The starting design was a helical minibinder of 94 residues that laid its second and fourth helices against a bacterial carrier domain-containing protein.

Target sequence: MTAPSADILRNDVDEIIRRIRPDFKGEIKDADRLREDIGLDSLHAMELLSAVTEKYELDVDIEEVQEVKTVGDVVNFLTTTMG

Starting design: SRREFRRVALDLARLASERGQPALRTLVLFALLGFGDDPLFRRVFIQKYPTLKTAIVGGESRKELLAVFRRLLASVRAAREAQEAAAAESSSSN

The two are predicted to dock like this:
């Protein structure tokens, strides 16, 4: 009961992306690449990292950030770090 | 300037590390690595540097430091939107 489910984390991530990109249309899917498919530019990526870091009180290393490319990668990282 | 941006970003990363703020350190390093070629980002970042430095040195909490950084990002977005509006006007000519 202590670790949020992947579905809960996914909903949180979707909310953040929609806040950062309010004009994004369509379904957000795990396989969607943050840059190529969602269309996040570098500033959006920075806002996403900042929001996730603040919301979950995470200490993410710069090398770990560079490995995150898809929506699913974000959720998997959160699940692993919090699980 | 690029030199000044690098200097202030590295100073903030050093201060964040000294104050046990690895989350802020990562955000600052990510900004340094990703925005060196963005003069608008550099300008706003340099403008906000004294505020963020004072917060780190003053011992503000992790939550407060991250909020200051979030507001820095909001300032960049606002400036970018203003710049895009100005550029669109200039491109129309007359």
């Amino acid at each position: 009961m202590t670790a949020p489910s992947a579905d809960i984390l996914r909903n949180d991530v979707d909310e953040i992306i929609r806040r950062i990109r309010p004009d994004f249309k369509g379904e957000i899917k795990d396989a969607d690449r943050l840059r190529e498919d969602i269309g996040l530019d570098s500033l959006h990526a920075m806002e996403l990292l900042s929001a996730v870091t603040e919301k979950y009180e995470l200490d993410v290393d710069i090398e770990e950030v560079q490995e995150v490319k898809t929506v699913g990668d974000v959720v998997n990282f959160l699940t692993t770090t919090m699980g | 300037s690029r030199r000044e941006f690098r200097r202030v970003a590295l100073d903030l990363a050093r201060l964040a590390s000294e104050r046990g703020q690895p989350a802020l350190r990562t955000l600052v390093l990510f900004a340094l690595l990703g925005f060196g070629d963005d003069p608008l980002f550099r300008r706003v970042f340099i403008q906000k540097y004294p505020t963020l430095k004072t917060a780190i040195v003053g011992g503000e909490s992790r939550k407060e430091l991250l909020a200051v950084f979030r507001r820095l990002l909001a300032s960049v977005r606002a400036a970018r939107e203003a710049q895009e509006a100005a550029a669109a006007e200039s491109s129309s000519s007359n």

From helix 2 and the following loop, the binder's L27, F30 and F35 covered a largely hydrophobic surface that included the target's L43, M46, L49 and I62. From helix 4, the binder's R62, R70, R77 and R80 formed salt bridges with the target's D59, E54, E47 and D41, respectively. All structures and effects on binding were computational predictions, not measurements.

The first design changed L to A at position 29 and R to Q at position 70. The leucine had grazed target I62, and the arginine had paired with target E54. Predicted recognition was poorer than in the incumbent, the best design so far. A29 rested against target I62, which binder T26 released, and Q70 hydrogen-bonded to target S50 and E54. These neutral bonds may have been a poor exchange for a salt bridge.

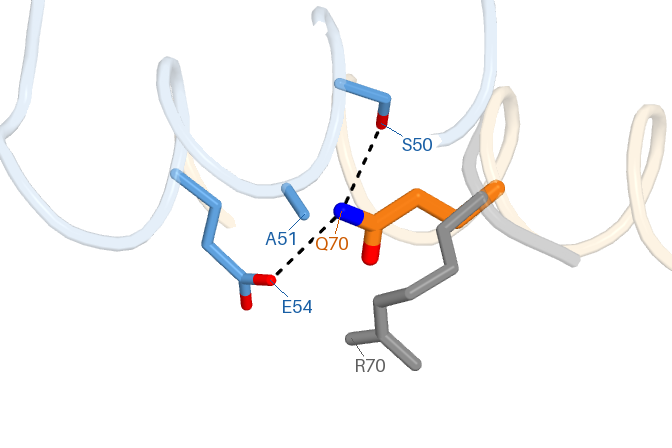
R to Q at position 70 near target S50, A51 and E54, with the old side chain gray, the new one orange and target residues blue. In every panel, a dashed line is a polar contact in that particular model; the discussion ignores those that don't recur across predictions.

Next came A to D at both positions 85 and 87, where neither alanine had steady contact with the target. There was reason to expect binding neither stronger nor weaker, and the incumbent stayed. The aspartates made no steady contact either, probably lying too far along helix 4 to matter.

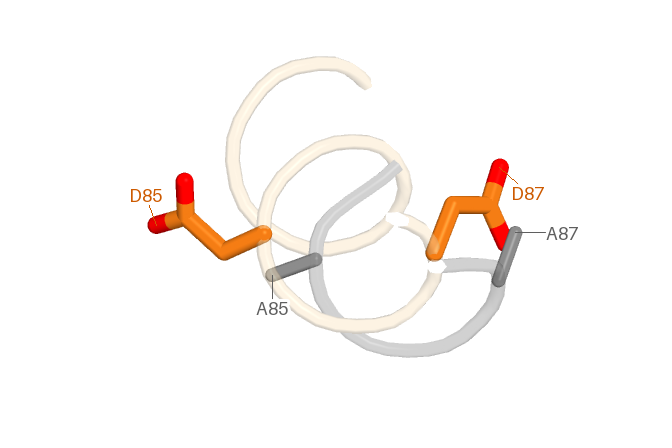
A to D at positions 85 and 87, with no target residue near enough to draw.

L to Y at position 29 was paired with F to R at position 69, replacing side chains that had brushed target I62 and leaned on target M46, respectively. Modelled binding trailed that of the incumbent. Y29 met target I62 and R69 hydrogen-bonded to target S50 and T53, but binder T26 and L27 lost some of their packing. The new side chains may have unsettled helix 2.

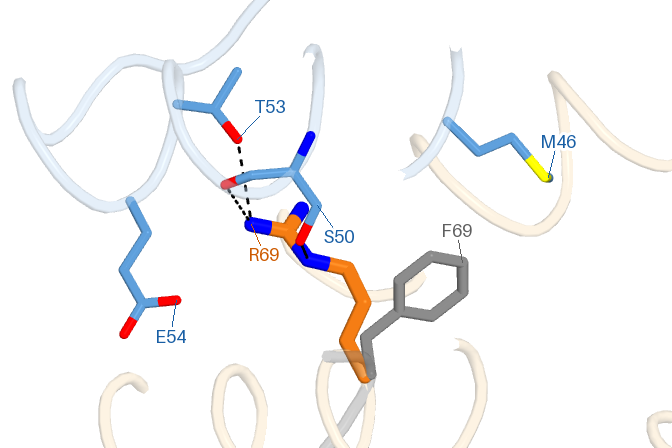
F to R at position 69, with target M46, S50, T53 and E54.

Another design changed F to W at position 41 and L to F at position 73. F41 had scarcely reached target L43, while L73 had lain against target M46 and E47. The pair made a poorer predicted binder. W41 remained peripheral, and F73 extended to target L43 and S50, while binder L66 and R80 lost packing contacts. Extra bulk perhaps disturbed the seating of helix 4.

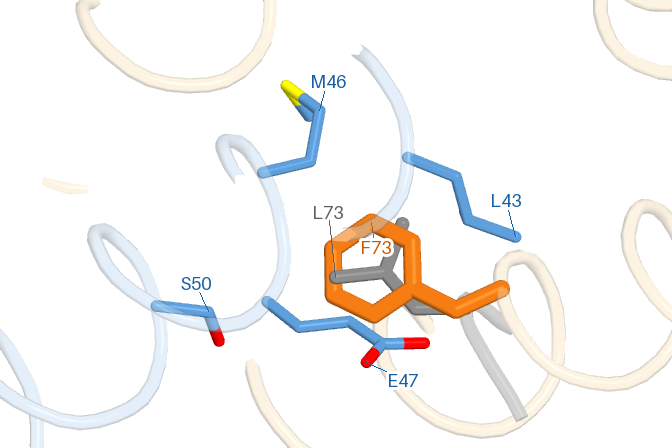
L to F at position 73, with target L43, M46, E47 and S50.

L to I at position 27 came with R to D at position 77. L27 had covered target M46, L49 and S50, and R77 had touched target L43, hydrogen-bonded to H44 and paired with E47. The result was a far weaker computed hit, with no reliable placement on the target. An aspartate facing target E47 would plausibly be repelled, though the branched isoleucine could also have fitted badly.

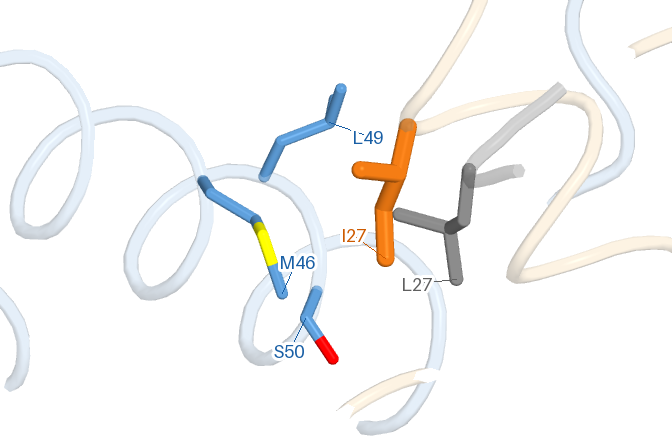
L to I at position 27, with target M46, L49 and S50.

The next substitutions were P to S at position 50, which had no steady target contact, and R to Q at position 80, which had engaged target D41 and L43. Predicted recognition was about equal to the incumbent's, and neither was kept. Binder S50 stayed clear of the target and Q80 only skimmed L43, suggesting that the salt bridge to target D41 was dispensable.

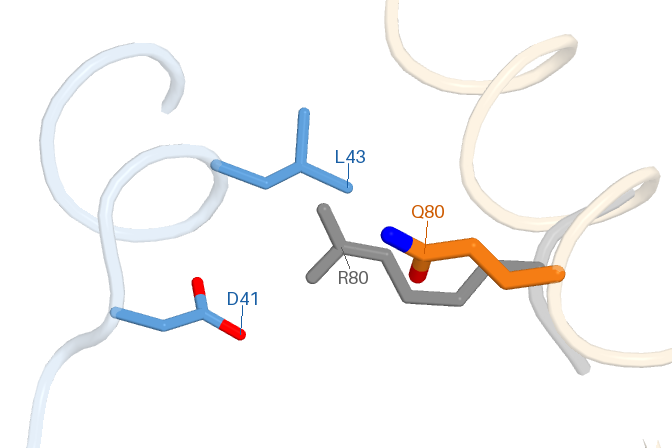
R to Q at position 80, with target D41 and L43.

A to I at position 31 accompanied F to N at position 35. The alanine had just reached target M46, and the phenylalanine had covered target S42, L43 and M46. There was reason to expect much weaker binding. No dependable complex emerged, so crowding at position 31 and lost hydrophobic cover at position 35 remained conjectures.

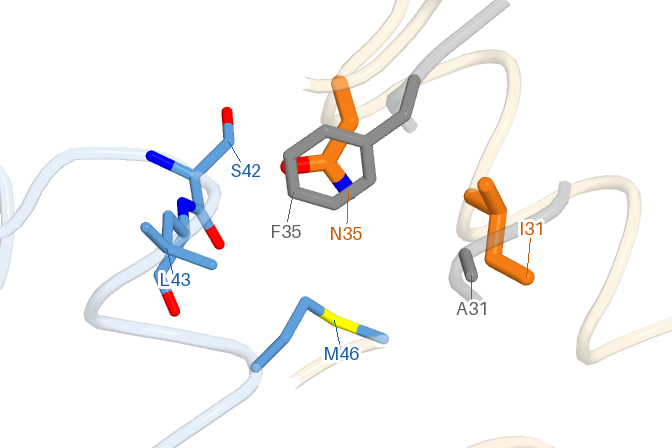
F to N at position 35 and A to I at position 31, with target S42, L43 and M46.

L to H at position 33 was combined with R to F at position 62. L33 had rested on target I62, while R62 had bonded to the backbone of target T53 and L58, touched E57 and paired with D59. Computed binding fell behind the incumbent's. H33 only grazed target I62 and Q66, and F62 lay against target T53. The ring could reproduce none of arginine's polar bonds, a likely part of the cost.

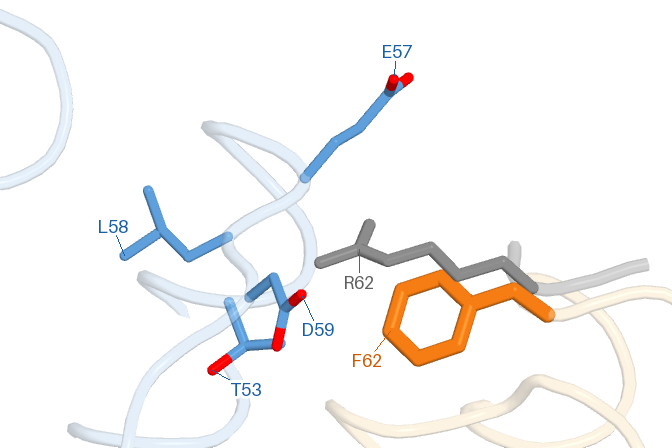
R to F at position 62, with target T53, E57, L58 and D59.

L to Y at position 29 returned, now with R to Y at position 70, replacing a faint contact with target I62 and the salt bridge to target E54. This made a far poorer predicted binder, with no trustworthy bound arrangement. Both replacements of R70 had thus fared badly, hinting that its charge mattered, although each came with a change at position 29.

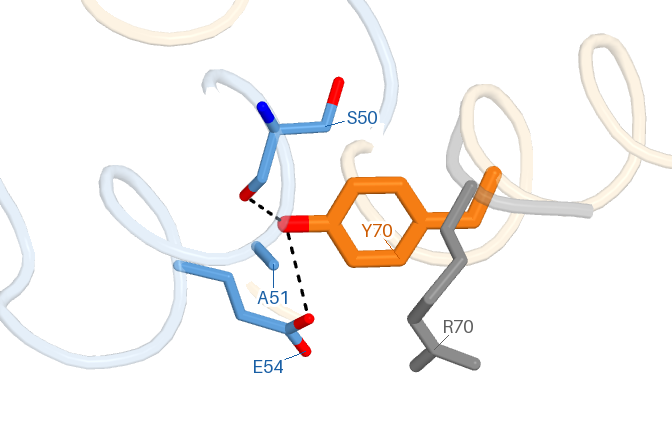
R to Y at position 70, with target S50, A51 and E54.

The following design changed L to F at position 27 and G to Q at position 34. L27 had sat against target M46, L49 and S50, and G34 had no steady partner. It was a stronger computed hit and became the incumbent. F27 kept the leucine's contacts and added target T53, while Q34 hydrogen-bonded to target S42. Fuller packing, the new bond or both apparently outweighed contacts lost by binder F35 and L66.

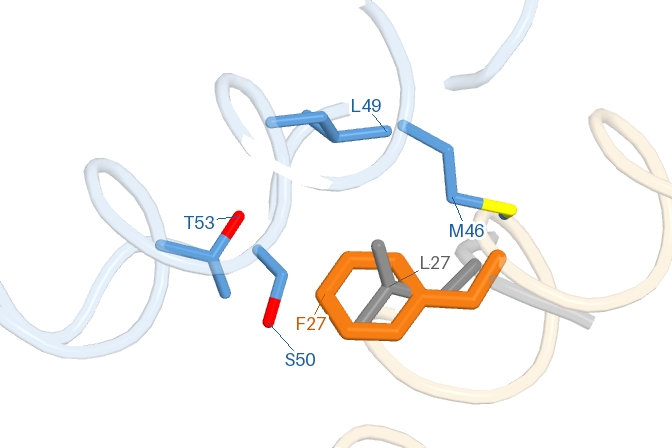
L to F at position 27, with target M46, L49, S50 and T53.

On this background came A to F at position 23 and R to Q at position 77. A23 had lightly touched target T53, L58 and D59, and R77 had engaged target L43 and E47. Predicted recognition was poorer than in the incumbent. F23 leaned on target T53, and binder F27 lost target M46. Q77 retained target L43 but not the salt bridge to E47, which may explain part of the decline.

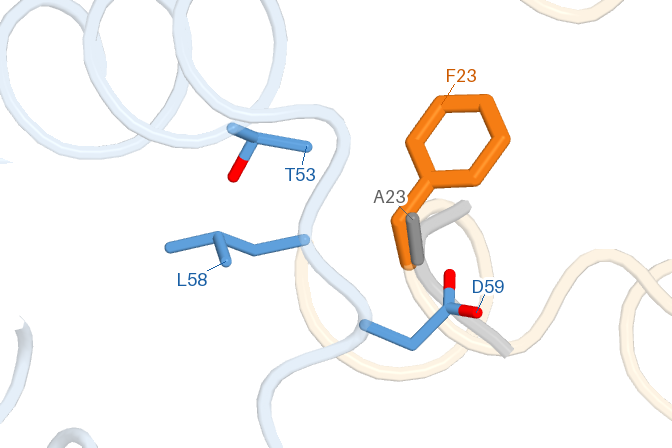
A to F at position 23, with target T53, L58 and D59.

R to L at position 77 and R to A at position 80 replaced arginines that had flanked target L43 and paired with target E47 and D41. There was reason to expect far weaker binding, and the binder could not be placed with confidence. Since glutamine had been tolerated at position 80, the loss of R77, or of both charges together, seemed the likelier cause.

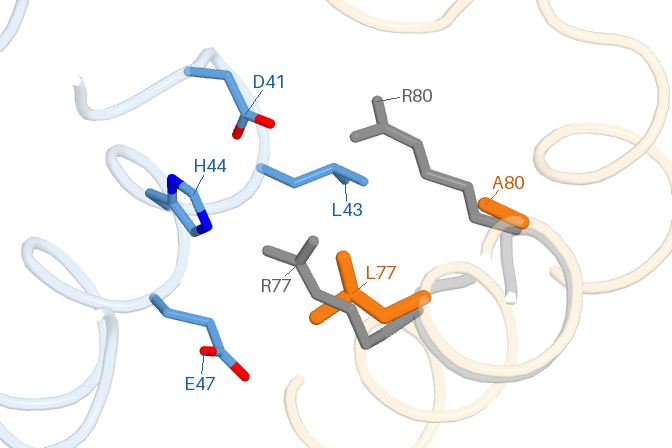
R to L at position 77 and R to A at position 80, with target D41, L43, H44 and E47.

L to F at position 66 was tried with F to Q at position 69. L66 by then only brushed target T53, and F69 lay against target M46. Modelled binding surpassed the incumbent's, and both substitutions were carried forward. F66 settled against target T53 and E54, and Q69 hydrogen-bonded to target S50. Binder F35 regained target M46, while F27 gave up target L49 and T53. The ring may have filled a gap, and the amide suited a serine hydroxyl, but neither was tested alone.

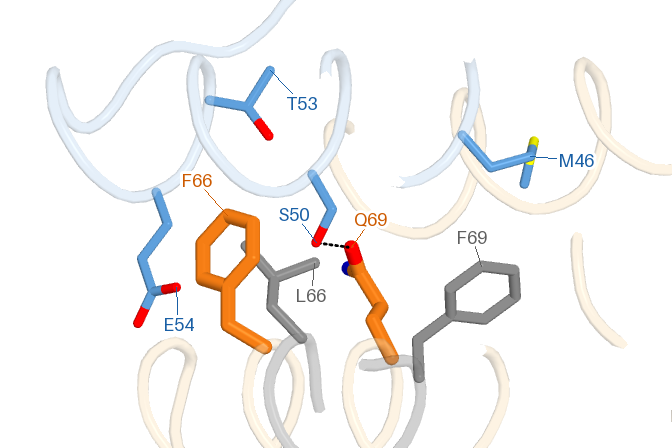
L to F at position 66 and F to Q at position 69, with target M46, S50, T53 and E54.

Then came A to E at position 31 and Q to M at position 69. A31 had nestled against target M46, and Q69 had bonded to target S50. Relative to the incumbent, this made a much poorer predicted binder, without a credible docked structure. Glutamate may have forced a charge against a nonpolar surface, and methionine could not offer the amide's hydrogen bond.

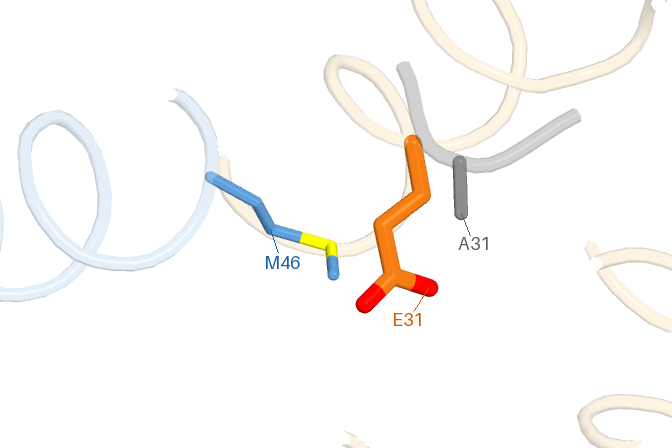
A to E at position 31, with target M46.

T to D at position 26 was joined by F to Y at position 27. T26 had hydrogen-bonded to the backbone of target V60 and touched V60 and I62, while F27 had covered target M46 and S50. The design was a far weaker computed hit, and its position on the target was unresolved. Both substitutions added polar groups that would probably be costly to bury.

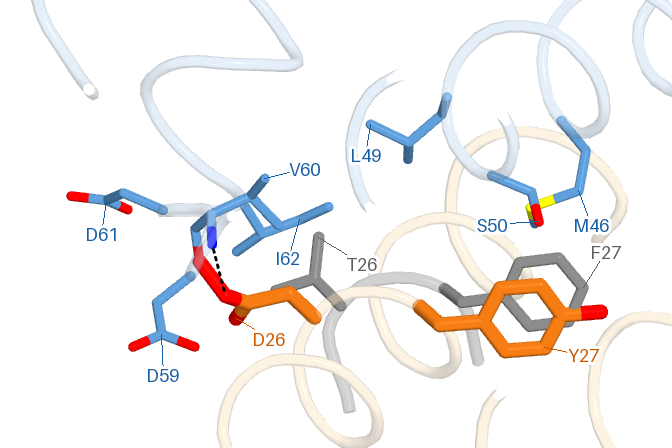
T to D at position 26 and F to Y at position 27, with target residues including M46, S50, V60 and I62.

T to V at position 26 and Q to E at position 34 replaced the hydrogen-bond partners of the target's V60 backbone and S42, respectively. Predicted recognition was poorer than in the incumbent. V26 contacted target L49, V60, D61 and I62 but lacked the backbone bond. E34 paired with target R35 and still bonded to S42, though no longer to its backbone, and binder R62 lost its salt bridge to target D59. The lost polar bonds apparently counted for more than the gains.

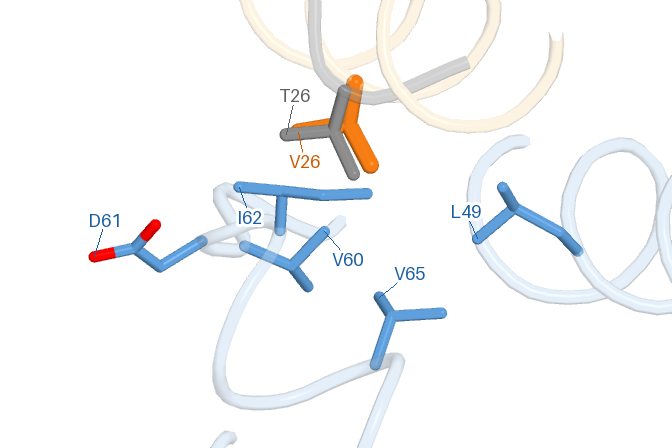
T to V at position 26, with target L49, V60, D61, I62 and V65.

L to A at position 29 was combined with R to E at position 77. L29 had rested on target I62, and R77 had touched target L43 and paired with E47. There was reason to expect much weaker binding, and no convincing complex was found. Repulsion from target E47 was a plausible cause, although the shortened side chain at position 29 may have contributed.

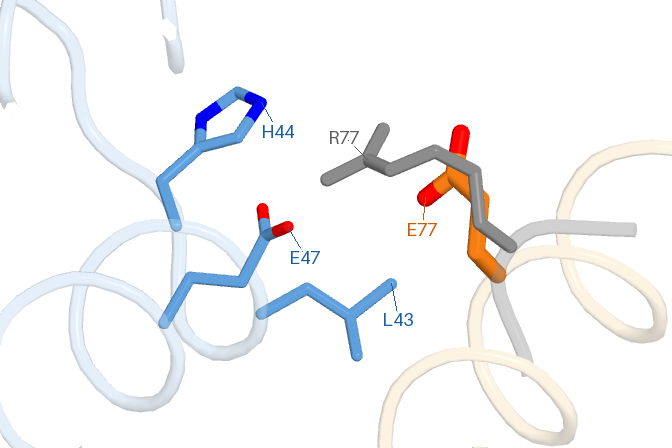
R to E at position 77, with target L43, H44 and E47.

The best design overall carried L to F at position 27, G to Q at position 34, L to F at position 66 and F to Q at position 69. It was predicted to bind far better than the start, with a confidently modelled interface.

Final design: SRREFRRVALDLARLASERGQPALRTFVLFALLQFGDDPLFRRVFIQKYPTLKTAIVGGESRKELFAVQRRLLASVRAAREAQEAAAAESSSSN

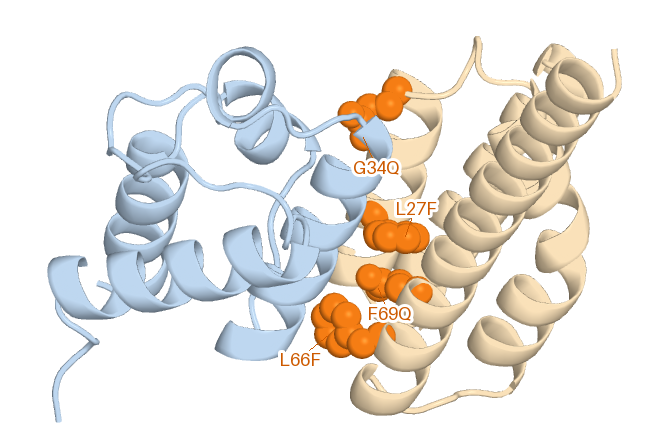
The final complex, with the target pale blue, the binder pale orange and side chains that differ from the start as orange spheres.

The predictions favored a hydrophobic centre, with the binder's F27, F30, L33, F35 and L73 covering the target surface around L43, M46, L49 and I62, and a small alanine at position 31. Around it they favored neutral hydrogen-bonding side chains: T26 for the backbone of target V60, Q34 for target S42 and Q69 for target S50. Helix 4 did best with an aromatic F66 against target T53 and E54, and with arginines at positions 62, 70 and 77 facing target D59, E54 and E47. Every design that replaced R77 fared worse, whereas position 80 accepted glutamine.

The predictions disfavored designs with acids at positions 26, 31 or 77, more polar side chains at 27, 33 or 35, or extra bulk at 23, 29, 31 or 73. Because substitutions always came in pairs, each preference for a single position remained an inference.